# Designing a minibinder for FAD synthase

The target is FAD synthase from Candidatus Bathyarchaeota archaeon.

Target sequence: MLFMAPIEAGMEKKCKVALTTGVFDIIHPGHIRFLEEAKRLAGRDGRLVVIVARDIIVRKNKGRMPLFKARDRALMVSKLKPVDTVYVGRRGDLEKNIEFFIKKIKPDVIVFGYDQDDVMRKTIKVLERLGLNTKVVKMRKFYNVSSSKIIGKIKGF

Starting binder: MTKAERIAKELNDILAAGEPDAMERIVAVLRSLSDEDREELEATEAWAAFMRGLVQKFGENGYKDDKPGSPSDRPHIDDDGDFRIDRAYAR

Folding the sequences together gives this model.
Amino acid sequence: MLFMAPIEAGMEKKCKVALTTGVFDIIHPGHIRFLEEAKRLAGRDGRLVVIVARDIIVRKNKGRMPLFKARDRALMVSKLKPVDTVYVGRRGDLEKNIEFFIKKIKPDVIVFGYDQDDVMRKTIKVLERLGLNTKVVKMRKFYNVSSSKIIGKIKGF
Amino acid sequence: MTKAERIAKELNDILAAGEPDAMERIVAVLRSLSDEDREELEATEAWAAFMRGLVQKFGENGYKDDKPGSPSDRPHIDDDGDFRIDRAYAR
């Protein structure tokens, strides 16, 4: 009796890919819970891909540089158990970059945090424009002490 | 020791001490640095050691990879020019 090779089974079955994006500057347990849930949405044999926002994009959107540079944030995220692949995002137009990574990664589900309504709305617009039926999931808040509260206690330059 | 090496040593000392306020102190040090100081700091071997230790700390109690030995994750630039890191361990 010949067992089907895992590669052939995976190719025919098509393992699911979950995609999420974020700053992930000071990682806390809420981030961990979020990434675990995002990985679960890709299923047992699925993969979780994370896009870490570039410093300049974070500064433009938040008015302040992140604590860690994008490549360091990517490195830290890459060590977290649920994460399979990390990209540093691209500079420039957010919607064009969303479109690029959707085409590159071809995710089955795109996951947003409770506070990512704007990027989620833009992503839905891109999916509609591309004629894609990619699932979009918005996660609830996972309670913890937030990065904002921790950073707010420490006055930085 | 250079200024960058002194800063990296301070960060490593804070991490090693393991006090409850370690992250707040690390944030304060990093927030105080000019862009030039940050660039010089990040070029040191001590900074690489600090980052490995910080990632290990996040991995404690269920965050870390269960496999022994050095992680084999390697940052690289892919065919599209994007910086990426793939987990190298078997899943």

All structures and outcomes here are computed predictions, not experimental measurements.

## Candidate 1

The first reference is the starting binder. Its Val27 packs on target Ile26 and Leu67, Asp82 forms salt bridges with target Arg90 and Lys104, and Arg91 has no steady contact. What does V27L+D82N+R91E do to the predicted strength of the complex?

Prediction: Weakens it. Leu27 loses target Ile26, and Asn82 keeps a hydrogen bond to target Arg90 but neither salt bridge. Removing a negative charge beside two positive ones is a likely cost.

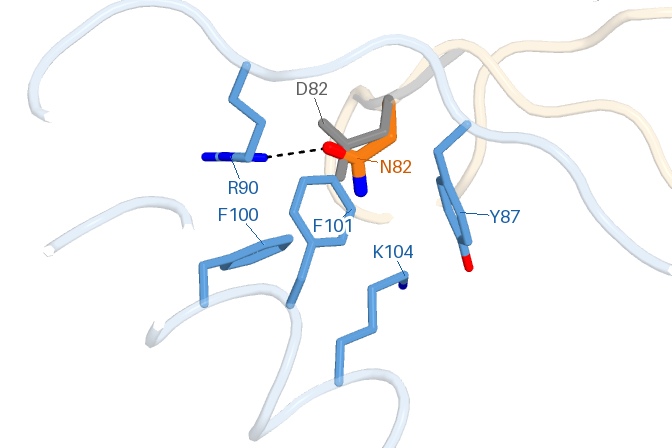
D82N near target Arg90 and Lys104, with the old side chain gray, the new one orange and target residues blue. The close-ups each come from a single predicted structure, whose polar contacts are dashed; the text follows the consensus of the predictions, so the two can differ.

## Candidate 2

Binder Phe58 packs on target Ile27 and Met76, while loop residue Lys64 has no steady contact. Rate F58Y+K64R: helps, hurts, or neutral?

Prediction: Helps greatly, and this becomes the reference. Tyr58 packs on target Ile150. Arg64 hydrogen-bonds to the backbone of target Ser78, pairs backbones with Lys79 and packs on Lys81. Anchoring a free loop may contribute, though neither replacement is tested alone.

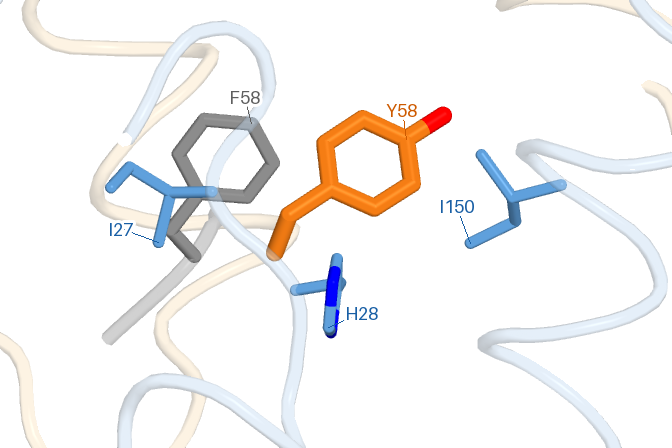
F58Y near target Ile27, His28 and Ile150, with the old binder laid onto the new pose.

## Candidate 3

Binder Gly62 pairs backbones with target Lys81, Asp66 forms a salt bridge with target Lys79, and Pro75 grazes target Leu75. Is the effect of G62A+D66E+P75N on predicted affinity positive, negative, or null?

Prediction: Strongly negative. The backbone bond and salt bridge survive, and Ala62 adds target Ile32, although binder Met23 loses target Ile150. These contacts hardly explain the drop; replacing glycine and proline may disturb the binder's shape.

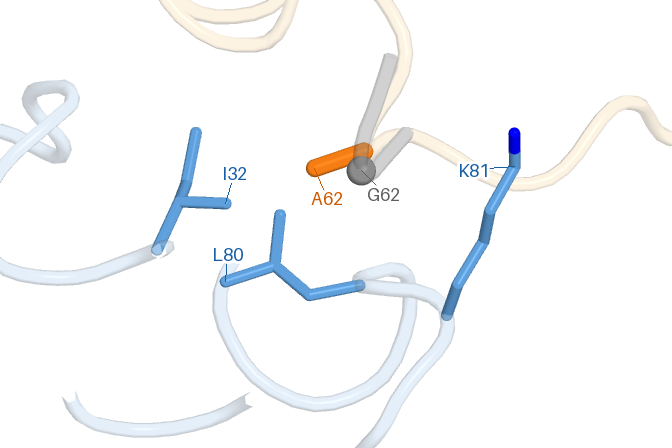
G62A beside target Ile32, Leu80 and Lys81.

## Candidate 4

Gly59, in the binder's fourth helix, brushes target Ile27 and Ile32. Phe83, in its second strand, packs on target Arg71 and Val88 and pairs backbones with the latter. Would swapping the reference for G59A+F83Y improve predicted binding?

Prediction: No, a large setback. Tyr83 keeps the same contacts, and Ala59 has no steady partner. Binder Met23 loses target Ile150 and Ile154, and binder Asn61 its bond to target Lys81. Neither replacement can be singled out.

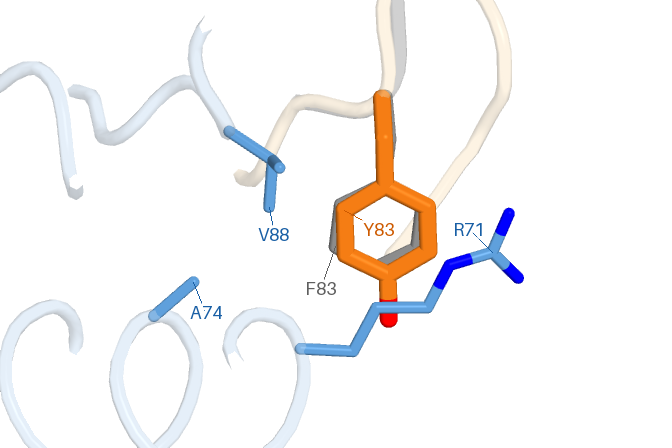
F83Y beside target Arg71, Ala74 and Val88.

## Candidate 5

Binder Met51, in the fourth helix, packs on target Asp72 and Met76. Ser70 has no steady contact, and Phe83 lies against target Arg71 and Val88. What does M51L+S70E+F83Y do to the predicted strength of the complex?

Prediction: Strengthens it, and all three carry forward. Leu51 adds target Phe68, Glu70 finds no partner, and Tyr83 keeps phenylalanine's contacts. Closer hydrophobic packing is a plausible reason. F83Y has now appeared in both a loss and a gain, so its own effect is unclear.

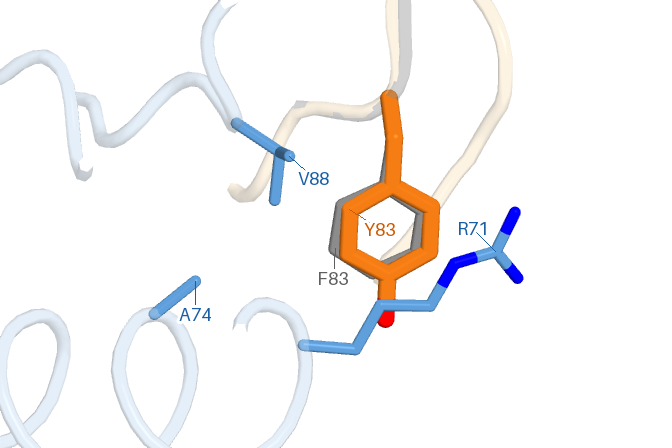
F83Y with target Arg71, Ala74 and Val88.

## Candidate 6

Glu42, in the binder's third helix, forms a salt bridge with target Lys69 near target Asp72. Pro20 has no steady contact, and Glu60 skims target Pro29. Rate P20R+E42A+E60D: helps, hurts, or neutral?

Prediction: Hurts. None of the new residues holds a steady contact. Alanine cannot pair with target Lys69, and that loss probably outweighs any relief from repulsion by Asp72.

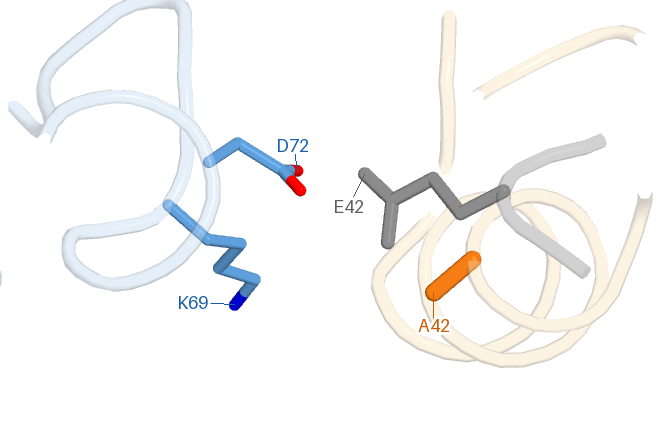
E42A beside target Lys69 and Asp72.

## Candidate 7

Binder Arg38 hydrogen-bonds to the backbone of target Leu67, Glu60 skims target Pro29, and Asn61 makes a backbone hydrogen bond with target Lys81. Is the effect of R38Y+E60H+N61V on predicted affinity positive, negative, or null?

Prediction: Negative. Tyr38 packs on target Phe68 and Lys69 and bonds to Lys69 and Asp72, but binder Glu42 loses its salt bridge. His60 has no steady contact, and Val61 only grazes the target. The new contacts apparently fail to repay those lost.

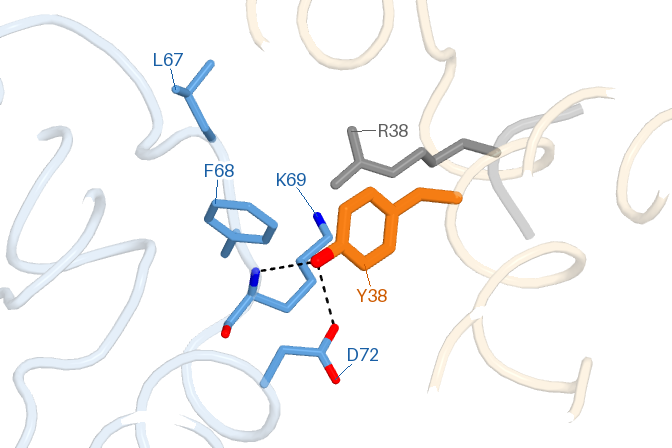
R38Y among target Leu67, Phe68, Lys69 and Asp72.

## Candidate 8

Leu30, in the binder's second helix, packs on target Leu67 and Phe68, and Glu42 pairs with target Lys69. Would swapping the reference for L30W+E42Q improve predicted binding?

Prediction: No, a large setback. Trp30 bonds to the backbone of target Leu67 but loses Phe68, while binder Arg31 and Arg38 lose their bonds to that loop. Gln42 trades the salt bridge for hydrogen bonds to target Lys69 and Asp72. Both added bulk and lost charge may matter.

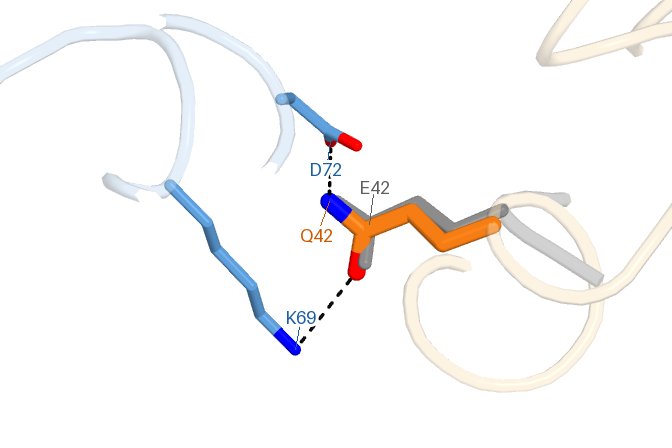
E42Q beside target Lys69 and Asp72.

## Candidate 9

Binder Ala48 and Asp65 have no steady contacts, and Gly59 brushes target Ile27, Ile32 and Leu80. What does A48V+G59A+D65P do to the predicted strength of the complex?

Prediction: Strengthens it, giving a new reference. Ala59 packs on target Ile32, Val48 grazes target Leu75, and Pro65 has no partner. Alanine may steady the helix and proline the loop, but G59A also appears in the losing candidate 4, so its value may depend on context.

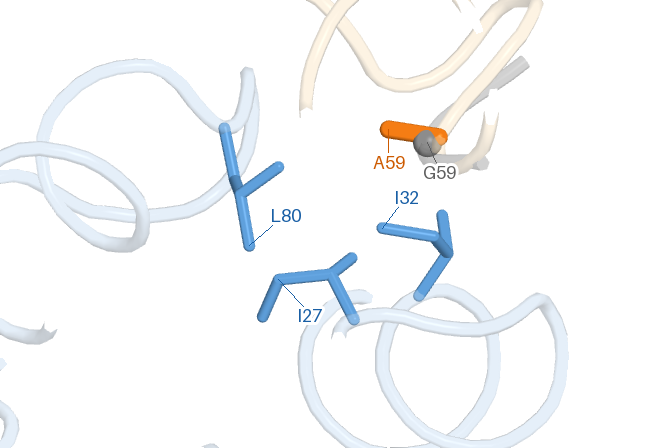
G59A near target Ile27, Ile32 and Leu80.

## Candidate 10

Binder Val48 grazes target Leu75, Arg52 sits near the like charge of target Lys79, and Tyr63 packs on that lysine. Rate V48I+R52K+Y63F: helps, hurts, or neutral?

Prediction: Neutral, so the reference stays. Ile48 packs on target Leu75, Lys52 has no steady contact, and Phe63 still rests on target Lys79. The hydroxyl at 63 seems dispensable, unless opposing effects cancel.

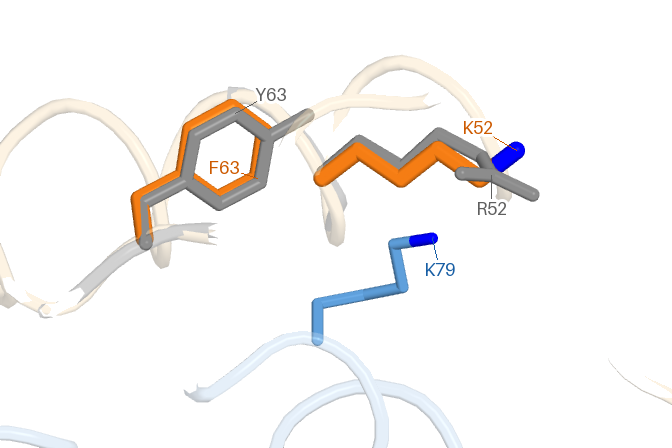
Y63F and R52K around target Lys79.

## Candidate 11

Binder Arg31 lightly touches target Arg64, Met65 and Leu67, and Tyr58 now just skims target Ile27, His28 and Pro29. Is the effect of R31P+Y58E on predicted affinity positive, negative, or null?

Prediction: Negative. Pro31 packs on target Leu67 and Glu58 on target Ile27, so contacts alone do not explain it. Proline may strain the helix, and glutamate is a poor match for a nonpolar neighbor.

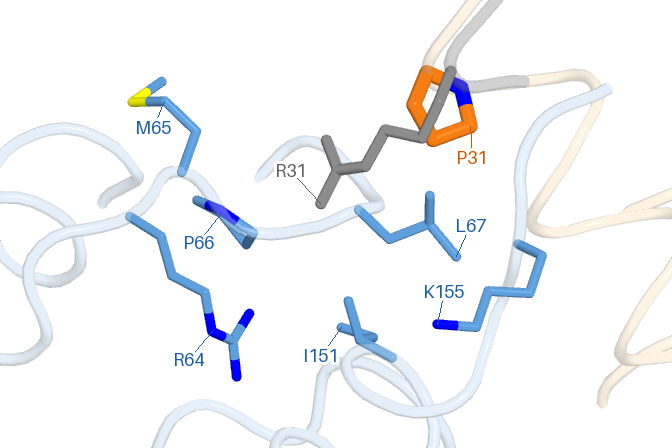
R31P near target Arg64, Met65, Pro66 and Leu67.

## Candidate 12

Binder Leu30 packs on target Leu67 and Phe68. Tyr83 and Ile85 pair backbones with target Val88 and Val86, and Ile85 also packs on target Ala74, Leu75 and Ser78. Would swapping the reference for L30F+Y83P+I85L improve predicted binding?

Prediction: No, a large setback, and the pose shifts. Phe30 keeps its partners, but both backbone pairings vanish and Leu85 moves to target Arg54. Proline lacks the amide hydrogen used in strand pairing, making it the likeliest cause.

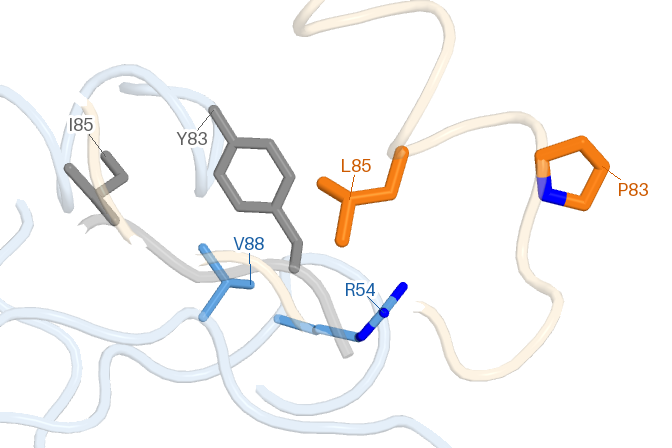
I85L and Y83P with target Arg54 and Val88, the old binder laid onto the new pose.

## Candidate 13

Binder Arg31 brushes the target loop around Leu67, Glu42 pairs with target Lys69, and Arg64 holds target Ser78, Lys79 and Lys81. What does R31D+E42D+R64K do to the predicted strength of the complex?

Prediction: Weakens it greatly. Asp42 keeps the salt bridge and Asp31 grazes target Leu67, but Lys64 loses the hydrogen bonds. Together with candidate 2, this suggests that arginine's branched hydrogen-bonding tip offers something positive charge alone does not.

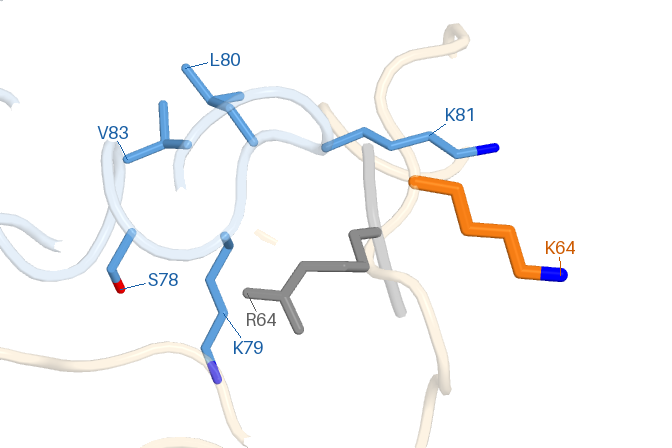
R64K near target Ser78, Lys79 and Lys81.

## Candidate 14

Binder Tyr63 rests on target Lys79, and Ile85 on target Ala74, Leu75 and Ser78. Rate Y63W+I85Y: helps, hurts, or neutral?

Prediction: Hurts. Tyr85 keeps its partners and adds a bond to the backbone of target Arg71. However, Trp63 makes only glancing contact, and binder Arg64 loses its bond to target Ser78. The larger side chains may unsettle that loop.

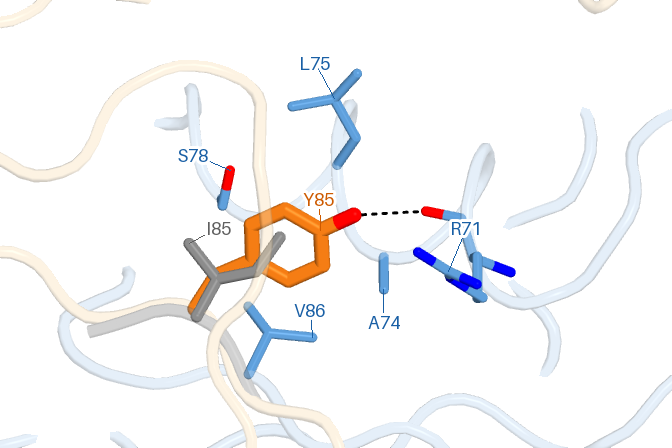
I85Y among target Arg71, Ala74, Leu75 and Ser78.

## Candidate 15

Binder Ala59 packs on target Ile32, and Ile85 on target Ala74, Leu75 and Ser78. Is the effect of A59G+I85T on predicted affinity positive, negative, or null?

Prediction: Negative. Gly59 merely brushes target Ile27 and Ile32. Thr85 keeps the backbone pairing with target Val86 but loses its packing, probably because it is too small and polar for this site.

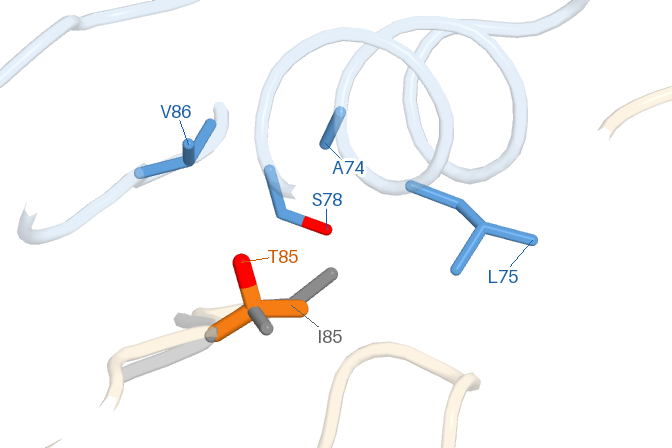
I85T near target Ala74, Leu75, Ser78 and Val86.

## Candidate 16

Binder Leu30 packs on target Leu67 and Phe68, Leu54 also meets Phe68, and Asp78 forms a salt bridge with target Lys104. Would swapping the reference for L30I+L54M+D78S improve predicted binding?

Prediction: No, a setback. Ile30 and Met54 keep their partners, but Ser78 has none, and binder Asp80 also loses its salt bridge to target Lys104. Disrupting this acidic cluster is a likely cost.

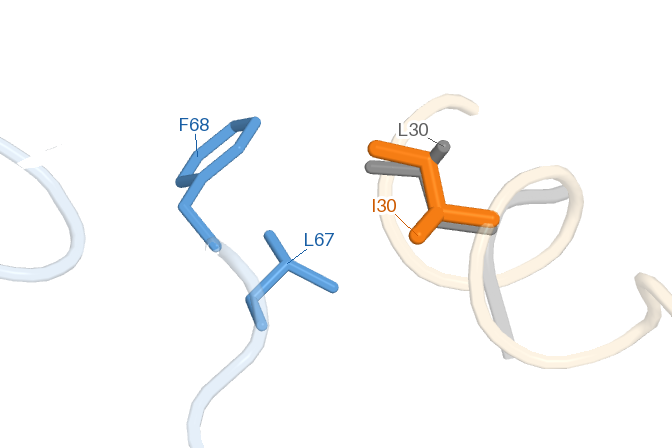
L30I against target Leu67 and Phe68.

## Candidate 17

Binder Glu42 pairs with target Lys69, Phe50 grazes target Phe68, and Asp86 hydrogen-bonds to target Thr85. What does E42F+F50V+D86T do to the predicted strength of the complex?

Prediction: Weakens it greatly. Phe42 packs on target Lys69 without a salt bridge, Val50 has no steady contact, and Thr86 loses the hydrogen bond. Each loss may contribute.

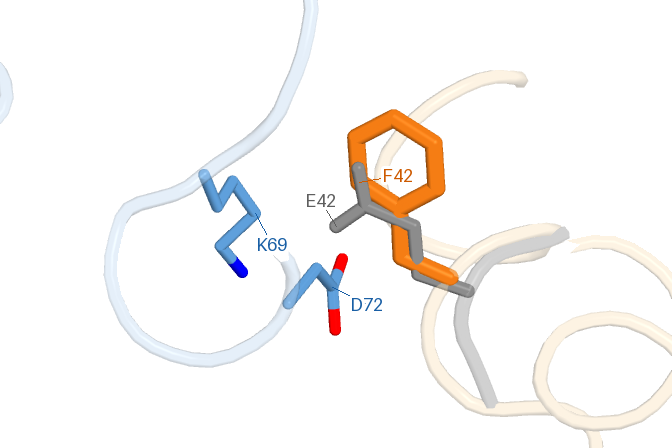
E42F beside target Lys69 and Asp72.

## The final design

Candidate 9 is the best overall and is predicted to bind far better than the start, with a confidently modelled interface. It carries A48V+M51L+F58Y+G59A+K64R+D65P+S70E+F83Y.

Final binder: MTKAERIAKELNDILAAGEPDAMERIVAVLRSLSDEDREELEATEAWVAFLRGLVQKYAENGYRPDKPGEPSDRPHIDDDGDYRIDRAYAR

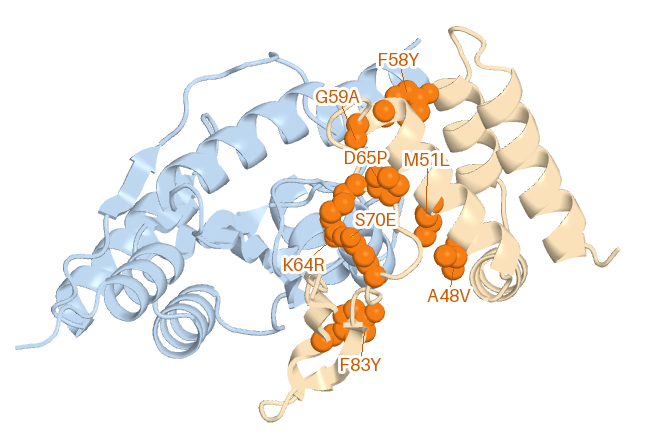
The final complex, with the target pale blue, the binder pale orange and side chains that differ from the start as orange spheres.

## What the predictions favor

Because replacements come in groups, preferences at single positions are inferences.

The predictions favor a binder strand paired with target Val86 and Val88, with an aromatic ring at binder position 83 and isoleucine at 85. Binder aspartates at 78, 80 and 82 suit target Lys104 and nearby Arg90, and Asp86 bonds to target Thr85.

On the binder's helices, leucines at 30, 51 and 54 cover target Phe68, Ala59 meets target Ile32, and Arg38 bonds to the backbone of target Leu67. Position 42 appears to need an acid for target Lys69. In the binder's loop, the predictions favor arginine at 64 to hold the target backbone, tyrosine or phenylalanine at 63, and acids at 66 and 73 facing target Lys79.

They disfavor proline in the paired strand, removal of the acids that form salt bridges, lysine at 64, tryptophan at 30 or 63, and a small polar residue at 85. Extra contacts are no sure gain when they displace existing ones.